# Reading a minibinder's interface with acylphosphatase

A tryptophan is the most distinctive residue of this site on bacterial acylphosphatase. Its broad ring projects from a helix, among positively charged neighbors and beside a glycine-rich loop.

Target sequence: MEPAQGAAHVLVRGRVQGVGFRWFVRKTANRLGIDGWVRNLPDGAVEAFVQGDDPALETMKEELSRGPRLARVDDLVWNARSQDSSCVSFVIRS

Starting minibinder, 63 residues: MEEYDFDNPESFVRYVLEMIEEHPNPSEEDREILREDLTYLYEQYGKRNGVSREFFEELLKYL

Modelled complex:
Amino acid sequence: MEPAQGAAHVLVRGRVQGVGFRWFVRKTANRLGIDGWVRNLPDGAVEAFVQGDDPALETMKEELSRGPRLARVDDLVWNARSQDSSCVSFVIRS
Amino acid sequence: MEEYDFDNPESFVRYVLEMIEEHPNPSEEDREILREDLTYLYEQYGKRNGVSREFFEELLKYL
């Protein structure tokens, strides 16, 4: 049987743009086998959609709460979502 | 890696150059992503702390 699968929509606020956050997210997702996307929002937040095994998602949540060294994560909102079968890789979007 | 004080223009410039150097020969997509990040940082910190737009654009030529 396959391990439990999930997905989430994530908003990250703080000093999170211009500091390599999207690169950090993609690198972490690739390491964990997570599919989805990440983008910068005009209001300064970083938005992501992530899907994969529940253990991988738990680790991803912990990693996003920390961020790369130069980021300061002030808030993270994690909302469970249904998986998107069209997501088959992890990409950075405009 | 040292901490960067983005309100110090010398630290801002050093960060820009180090980010470019850490991504040698980026793909076109990755180059645009890096340009977006550095431009955001310029608008938030560099501009108000005396880094001219012309100088910042010269730095971006190294992408």

All structures and binding changes described here come from computation, not from experiment.

On the target, Trp23 shares its helix with Arg22, Arg26 and Lys27, and Ile92 lies on a nearby strand. The glycine-rich loop includes Gln17 to Gly20, and another loop carries Arg69 and Leu70. The binder faces this surface mainly with its first two helices. Each candidate is made from, and compared with, the best design so far, called the parent. Mutations always refer to the binder.

## Around the tryptophan and its neighboring loops

I33K+L41V+Y45R is predicted to be damaging. In the parent's second helix, Ile33 rests against target Trp23 and Ile92, while Leu41 and Tyr45 only graze target Gly18 and Arg15, respectively. The candidate cannot be placed reliably on the target. Adding positive charge near an arginine-rich surface is a plausible cause, though the mutations cannot be judged separately.

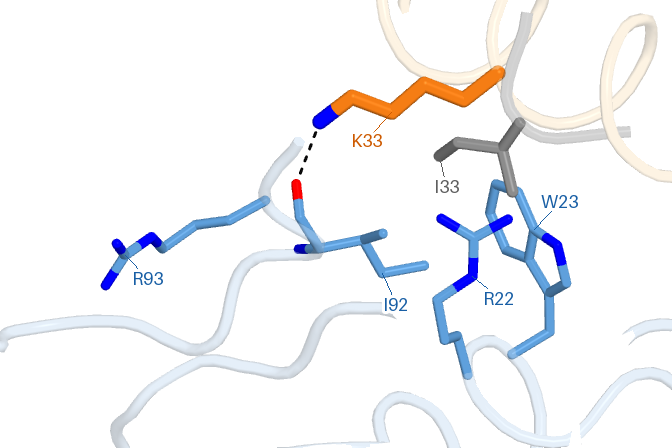
I33K is shown with target Arg22, Trp23, Ile92 and Arg93, with the old side chain in gray, the new one in orange and target residues in blue. The close-ups each come from a single predicted structure, whose polar contacts are dashed; the description keeps to bonds found in a majority of the models.

With M1R+M19F, computed binding goes up, and both mutations are carried forward. Met19, in the binder's first helix, has no lasting contact, whereas Phe19 lies against target Val19, Gly20 and Leu70. Elsewhere, binder Glu22 gains a salt bridge to target Arg69, and target Trp23 gains a hydrogen bond from binder Asp30 and packing from Leu34. Binder Met1 only brushes target Arg69, and Arg1 has no steady partner. The aromatic ring filling a nonpolar space is therefore the likelier explanation, although it is not tested alone.

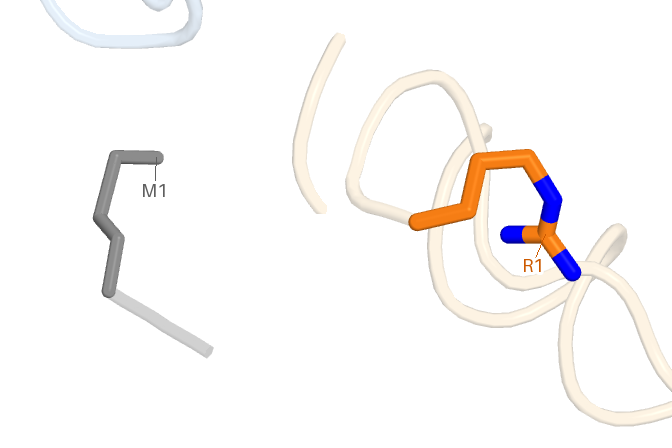
M1R is shown with the old binder laid onto the new pose and no target residue close enough to draw.

P26E is expected to help, and it joins the parent. Proline in this binder loop makes no steady contact. Glutamate lies along target Trp23 and forms a salt bridge with Lys27, although binder Asp30 loses its hydrogen bond to the tryptophan. Glutamate seems to suit both neighbors, offering methylene groups to the ring and a carboxylate to the lysine.

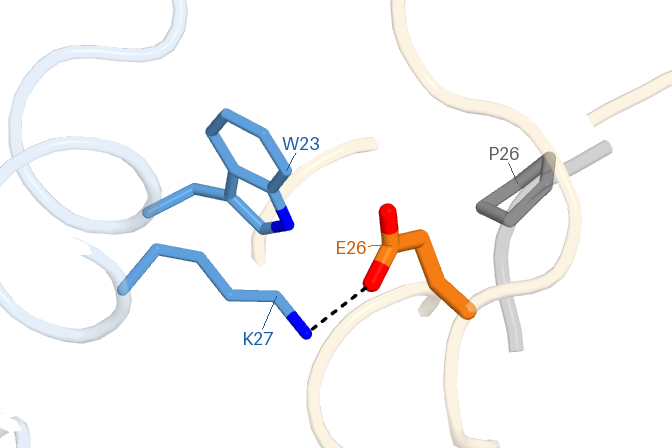
P26E is shown with target Trp23 and Lys27.

Computed binding goes down sharply with F19V+I33G. In the parent, Phe19 covers target Val19, Gly20 and Leu70, and Ile33 now meets target Arg22 and Ile92. No dependable complex emerges for the candidate. Valine is much shorter than phenylalanine and glycine has no side chain, so both helices probably lose nonpolar packing.

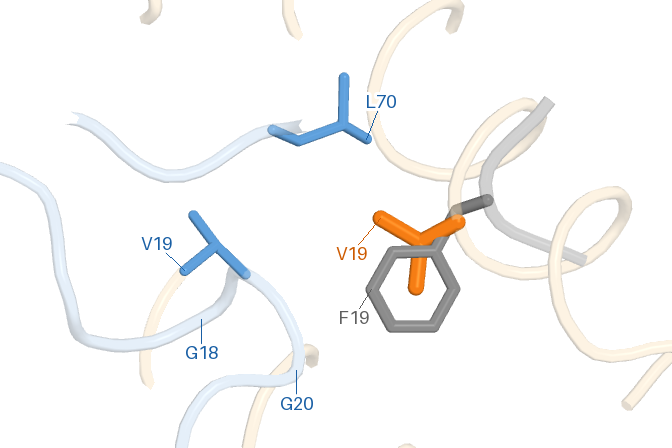
F19V is shown with target Gly18, Val19, Gly20 and Leu70.

## The binder's second helix and the approach to it

I33E+Y40S+L41Q is predicted to be very damaging. The original side chains form a strip along the helix, with Ile33 on target Arg22 and Ile92, Tyr40 on target Gln17, and Leu41 on target Gly18. Where their replacements would sit is uncertain. All are more polar, which suggests that a possible attraction to arginine cannot repay the loss of packing.

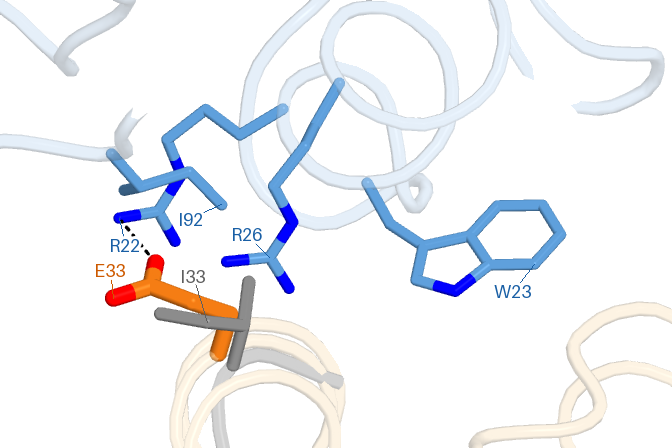
I33E is shown with target Arg22, Trp23, Arg26 and Ile92.

D30Y+I33Y+Y40N is expected to hurt greatly. Binder Asp30 touches target Trp23 and pairs with Arg26 and Lys27, salt bridges that tyrosine cannot make. Tyrosine may also be too bulky for Ile33's place beside target Arg22 and Ile92, and asparagine lacks the ring that Tyr40 lays on target Gln17. Without a trustworthy pose, these remain inferences.

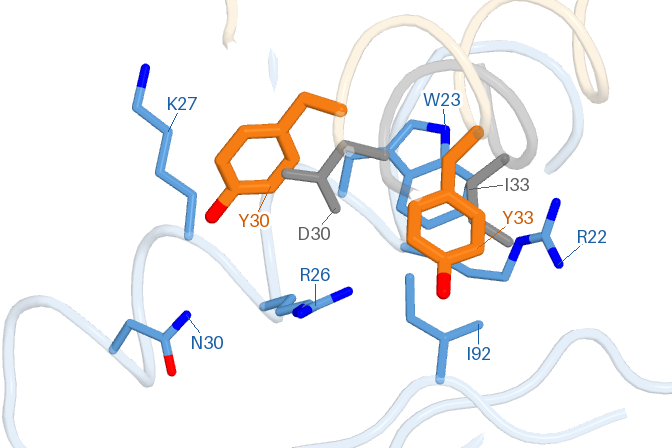
D30Y and I33Y are shown with target residues including Arg22, Trp23, Arg26, Lys27 and Ile92.

E43D is predicted to be tolerated, with essentially unchanged binding, and the parent stays as it is. Neither acid holds a contact with the target, so length probably matters little here. Binder Ile33 picks up a contact with target Trp23, to no evident benefit.

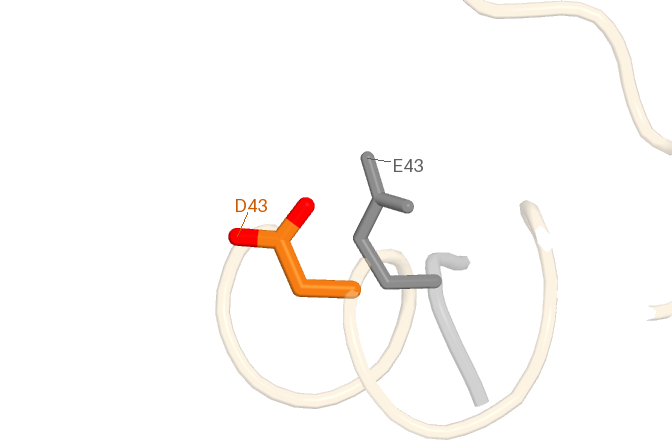
E43D is shown with no target residue near enough to draw.

For H23N+E36D, computed binding goes far down. Binder His23, near the end of the first helix, leans on target Trp23, and binder Glu36 pairs with target Arg22. The candidate has no well-defined position on the target. Asparagine removes a ring, and aspartate keeps the charge but shortens its reach, so either modest-looking mutation could be responsible.

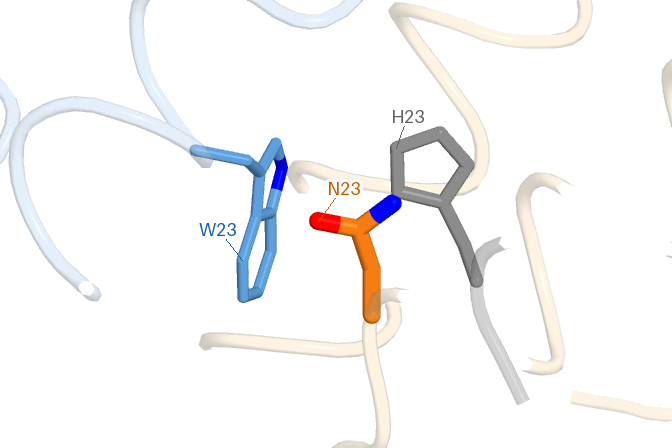
H23N is shown with target Trp23.

E26M+D30S is expected to hurt. Like the glutamate before it, binder Met26 lies on target Trp23, but the salt bridge to Lys27 is gone. Binder Ser30 hydrogen-bonds to target Arg26, giving up aspartate's salt bridges to Arg26 and Lys27 and its contact with Trp23. A new pairing of binder Glu2 with target Arg69 does not make up the difference. Negative charge beside the target helix appears to supply something that neutral contacts do not.

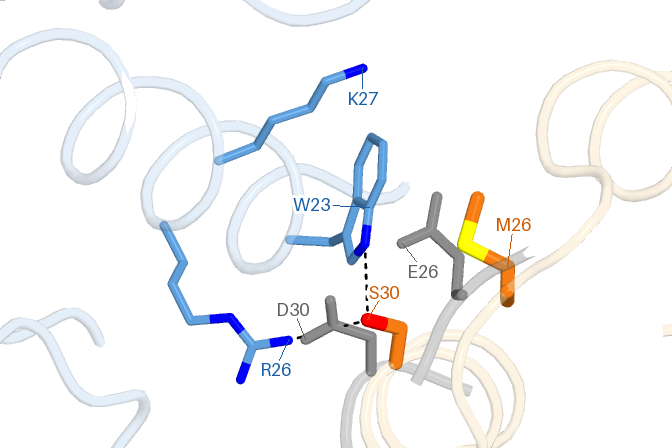
E26M and D30S are shown with target Trp23, Arg26 and Lys27.

E22I+I33L is predicted to be advantageous, and this candidate becomes the parent. In the first helix, binder position 22 trades a salt bridge with target Arg69 for packing against Arg69 and Leu70. Binder Leu33 keeps isoleucine's contacts with target Arg22 and Ile92 and also reaches Trp23. Either mutation may account for the gain. Arginine has a hydrocarbon stem as well as a charged tip, so its partner need not always be an acid.

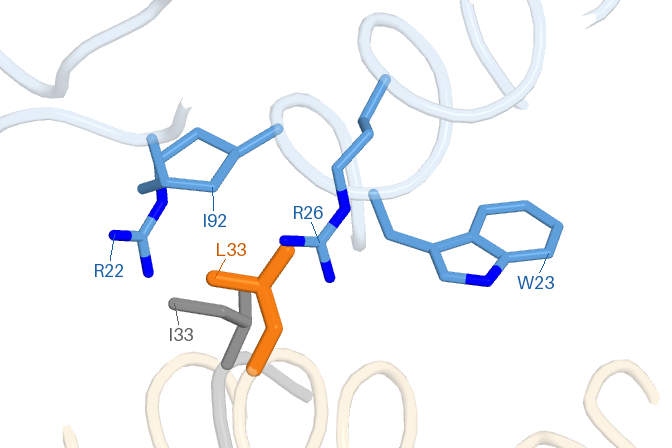
I33L is shown with target Arg22, Trp23, Arg26 and Ile92.

E26K+D37S sends computed binding steeply down. In this parent, Glu26 packs against and hydrogen-bonds to target Trp23 while pairing with Lys27. Binder Asp37 touches target Gly18, hydrogen-bonds to the Gly20 backbone and forms a salt bridge with Arg22. No reliable arrangement is found for the candidate. Lysine probably brings like charges together, and serine cannot reproduce a carboxylate's hold on both backbone and arginine.

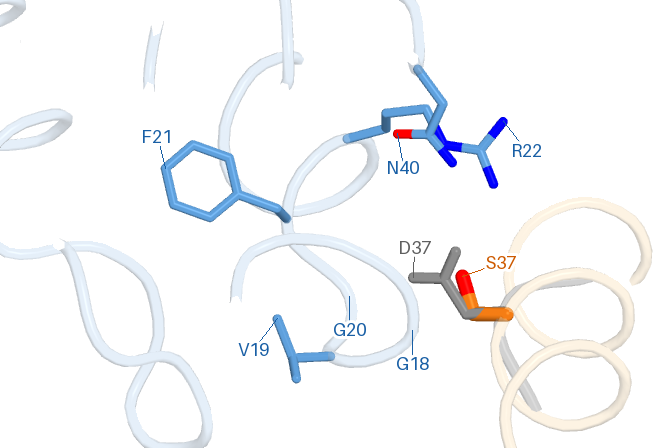
D37S is shown with target Gly18, Val19, Gly20, Phe21, Arg22 and Asn40.

## The binder's first helix and its flanks

F19I+E29N is predicted to be severely damaging. It replaces the binder ring that meets target Val19, Gly20 and Leu70, and neutralizes binder Glu29, which lies along target Arg26 in a salt bridge. The new contacts cannot be assigned with confidence. Isoleucine, like valine earlier, may lack phenylalanine's reach and flat face, but each is accompanied by another mutation.

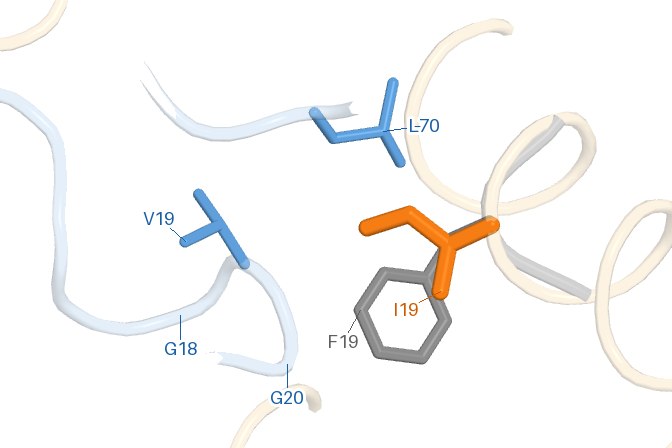
F19I is shown with target Gly18, Val19, Gly20 and Leu70, with the candidate laid onto the parent's pose.

Y15L+E26Y+L33D is expected to hurt badly. Binder Tyr15 touches target Leu70 and hydrogen-bonds to the Gly18 backbone, and leucine has neither its ring nor its hydroxyl. E26Y removes a charge facing target Lys27, while L33D puts an acid where leucine packs among target Arg22, Trp23 and Ile92. The modelled complex is too uncertain to show which loss matters most.

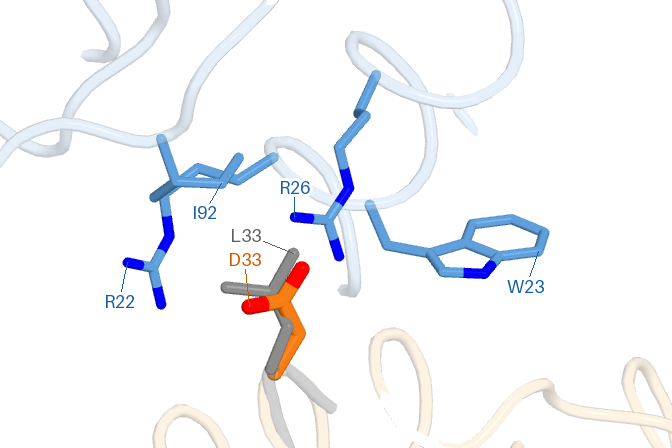
L33D is shown with target Arg22, Trp23, Arg26 and Ile92, with the candidate laid onto the parent's pose.

Computed binding goes up with Y15F, which is kept. Removing the hydroxyl sacrifices the hydrogen bond to target Gly18, yet the ring stays on target Leu70 and now meets Val19 too. Because this mutation stands alone, it earns the credit. A likely reason is that a hydroxyl must shed water to enter an interface, so its hydrogen bond can be worth less than closer nonpolar packing.

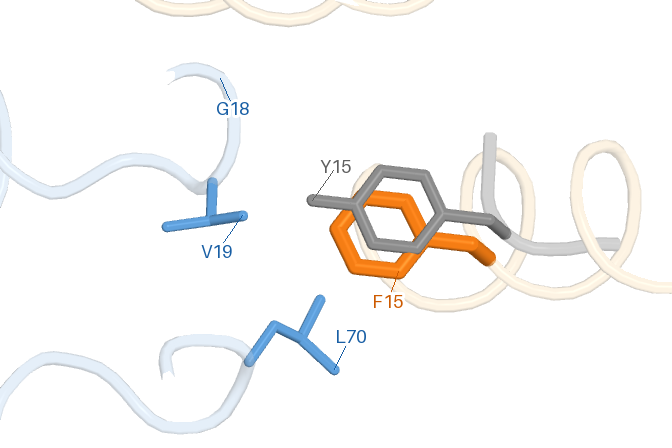
Y15F is shown with target Gly18, Val19 and Leu70.

Y4G is predicted to be highly damaging. Tyr4, in the binder's opening loop, only skims target Arg15 and Leu70, and glycine makes no steady contact. Binder Leu41 also loses touch with target Gly18. These small changes do not explain so large an effect; glycine may loosen the binder's own structure.

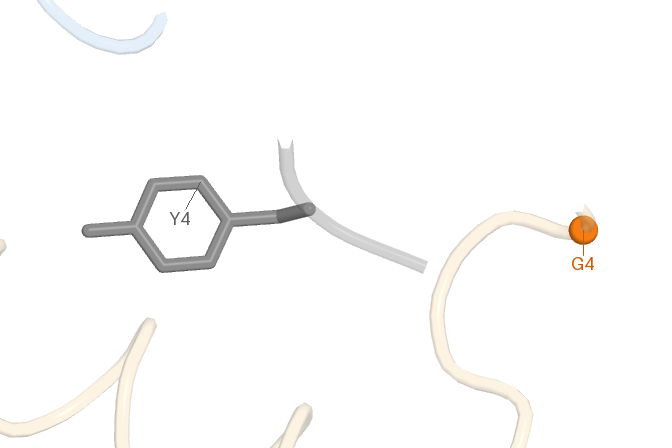
Y4G is shown with the old binder laid onto the new pose and no target residue within drawing range.

With H23F+F55E, computed binding goes down a long way. Binder His23 touches only target Trp23, whereas Phe23 also reaches target Val19, Gly20 and Pro68, and binder Pro24 joins it on the tryptophan. However, binder Phe15 leaves target Val19, and binder Glu26 loses its packing and hydrogen bond with target Trp23. Position 55, in the binder's third helix, has no steady target contact before or after, but exchanging a hydrophobic ring for a charge there could disturb the fold.

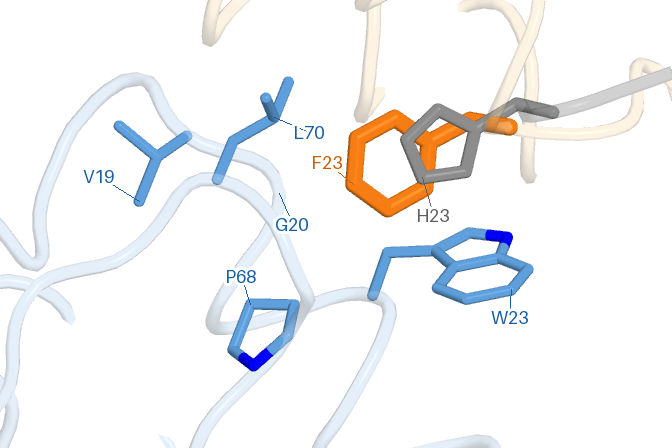
H23F is shown with target Val19, Gly20, Trp23, Pro68 and Leu70.

H23F+P24K+Q44K is predicted to be advantageous, and all three mutations are retained. Binder Phe23 takes over histidine's contact with target Trp23, while binder positions 24 and 44 remain without steady partners. Binder Asp30 and Tyr40 gain hydrogen bonds to target Trp23 and Gln17, respectively. In exchange, binder Glu26 loses its hydrogen bond to the tryptophan, Phe19 its contact with target Gly20, and Glu29 its packing on target Arg26. The contrast with the previous candidate points toward F55E as the problem there, but does not prove that H23F helps alone.

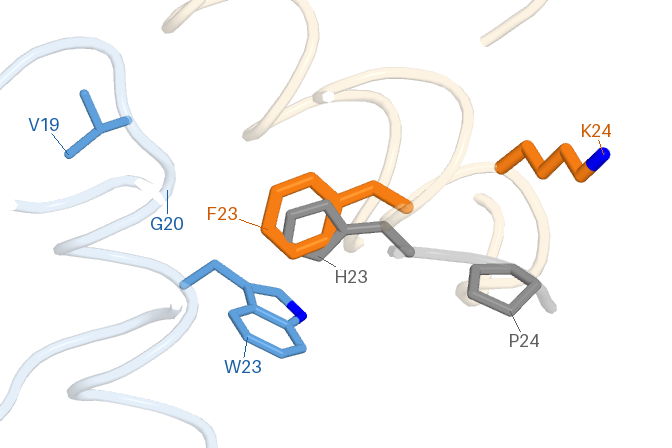
H23F and P24K are shown with target Val19, Gly20 and Trp23.

## The interface as a whole

This last candidate is the best overall, with a confidently modelled interface and predicted binding far better than that of the starting design. It carries M1R+Y15F+M19F+E22I+H23F+P24K+P26E+I33L+Q44K.

Final sequence: REEYDFDNPESFVRFVLEFIEIFKNESEEDRELLREDLTYLYEKYGKRNGVSREFFEELLKYL

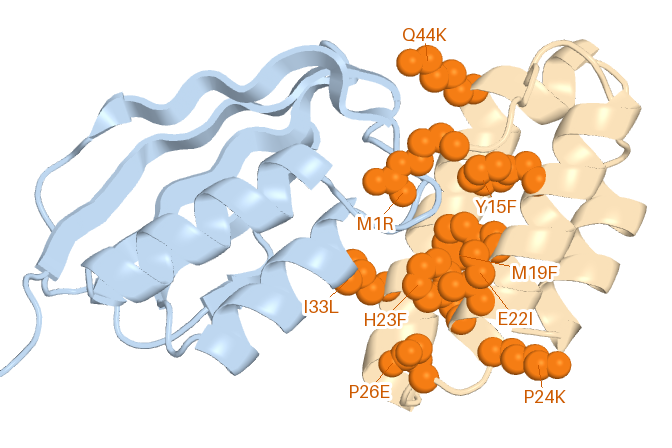
The whole final complex is shown with the target in pale blue, the binder in pale orange and the side chains that differ from the start as orange spheres.

The predictions favor a nonpolar face on the binder's first helix, with Phe15 and Phe19 against target Val19 and Leu70, Ile22 against target Arg69 and Leu70, and Phe23 on target Trp23. On the second helix, they favor leucine at 33, fitted among target Arg22, Trp23 and Ile92. Binder Leu34 adds to the packing on the tryptophan, and binder Tyr40 and Leu41 cover the glycine-rich loop.

Around this packing, the predictions favor acids facing the target's basic helix: binder Glu26 for target Lys27, Glu29 for target Arg26, Asp30 for both, and Glu36 and Asp37 for target Arg22. Among the gains, only P26E and Y15F are isolated, so the other preferences are less certain.

The predictions argue against neutralizing or reversing those acids, putting smaller branched residues at binder position 19, or placing a charge, glycine or tyrosine at 33. They also favor keeping binder Tyr4 and probably Phe55, even though these residues make little or no contact with the target.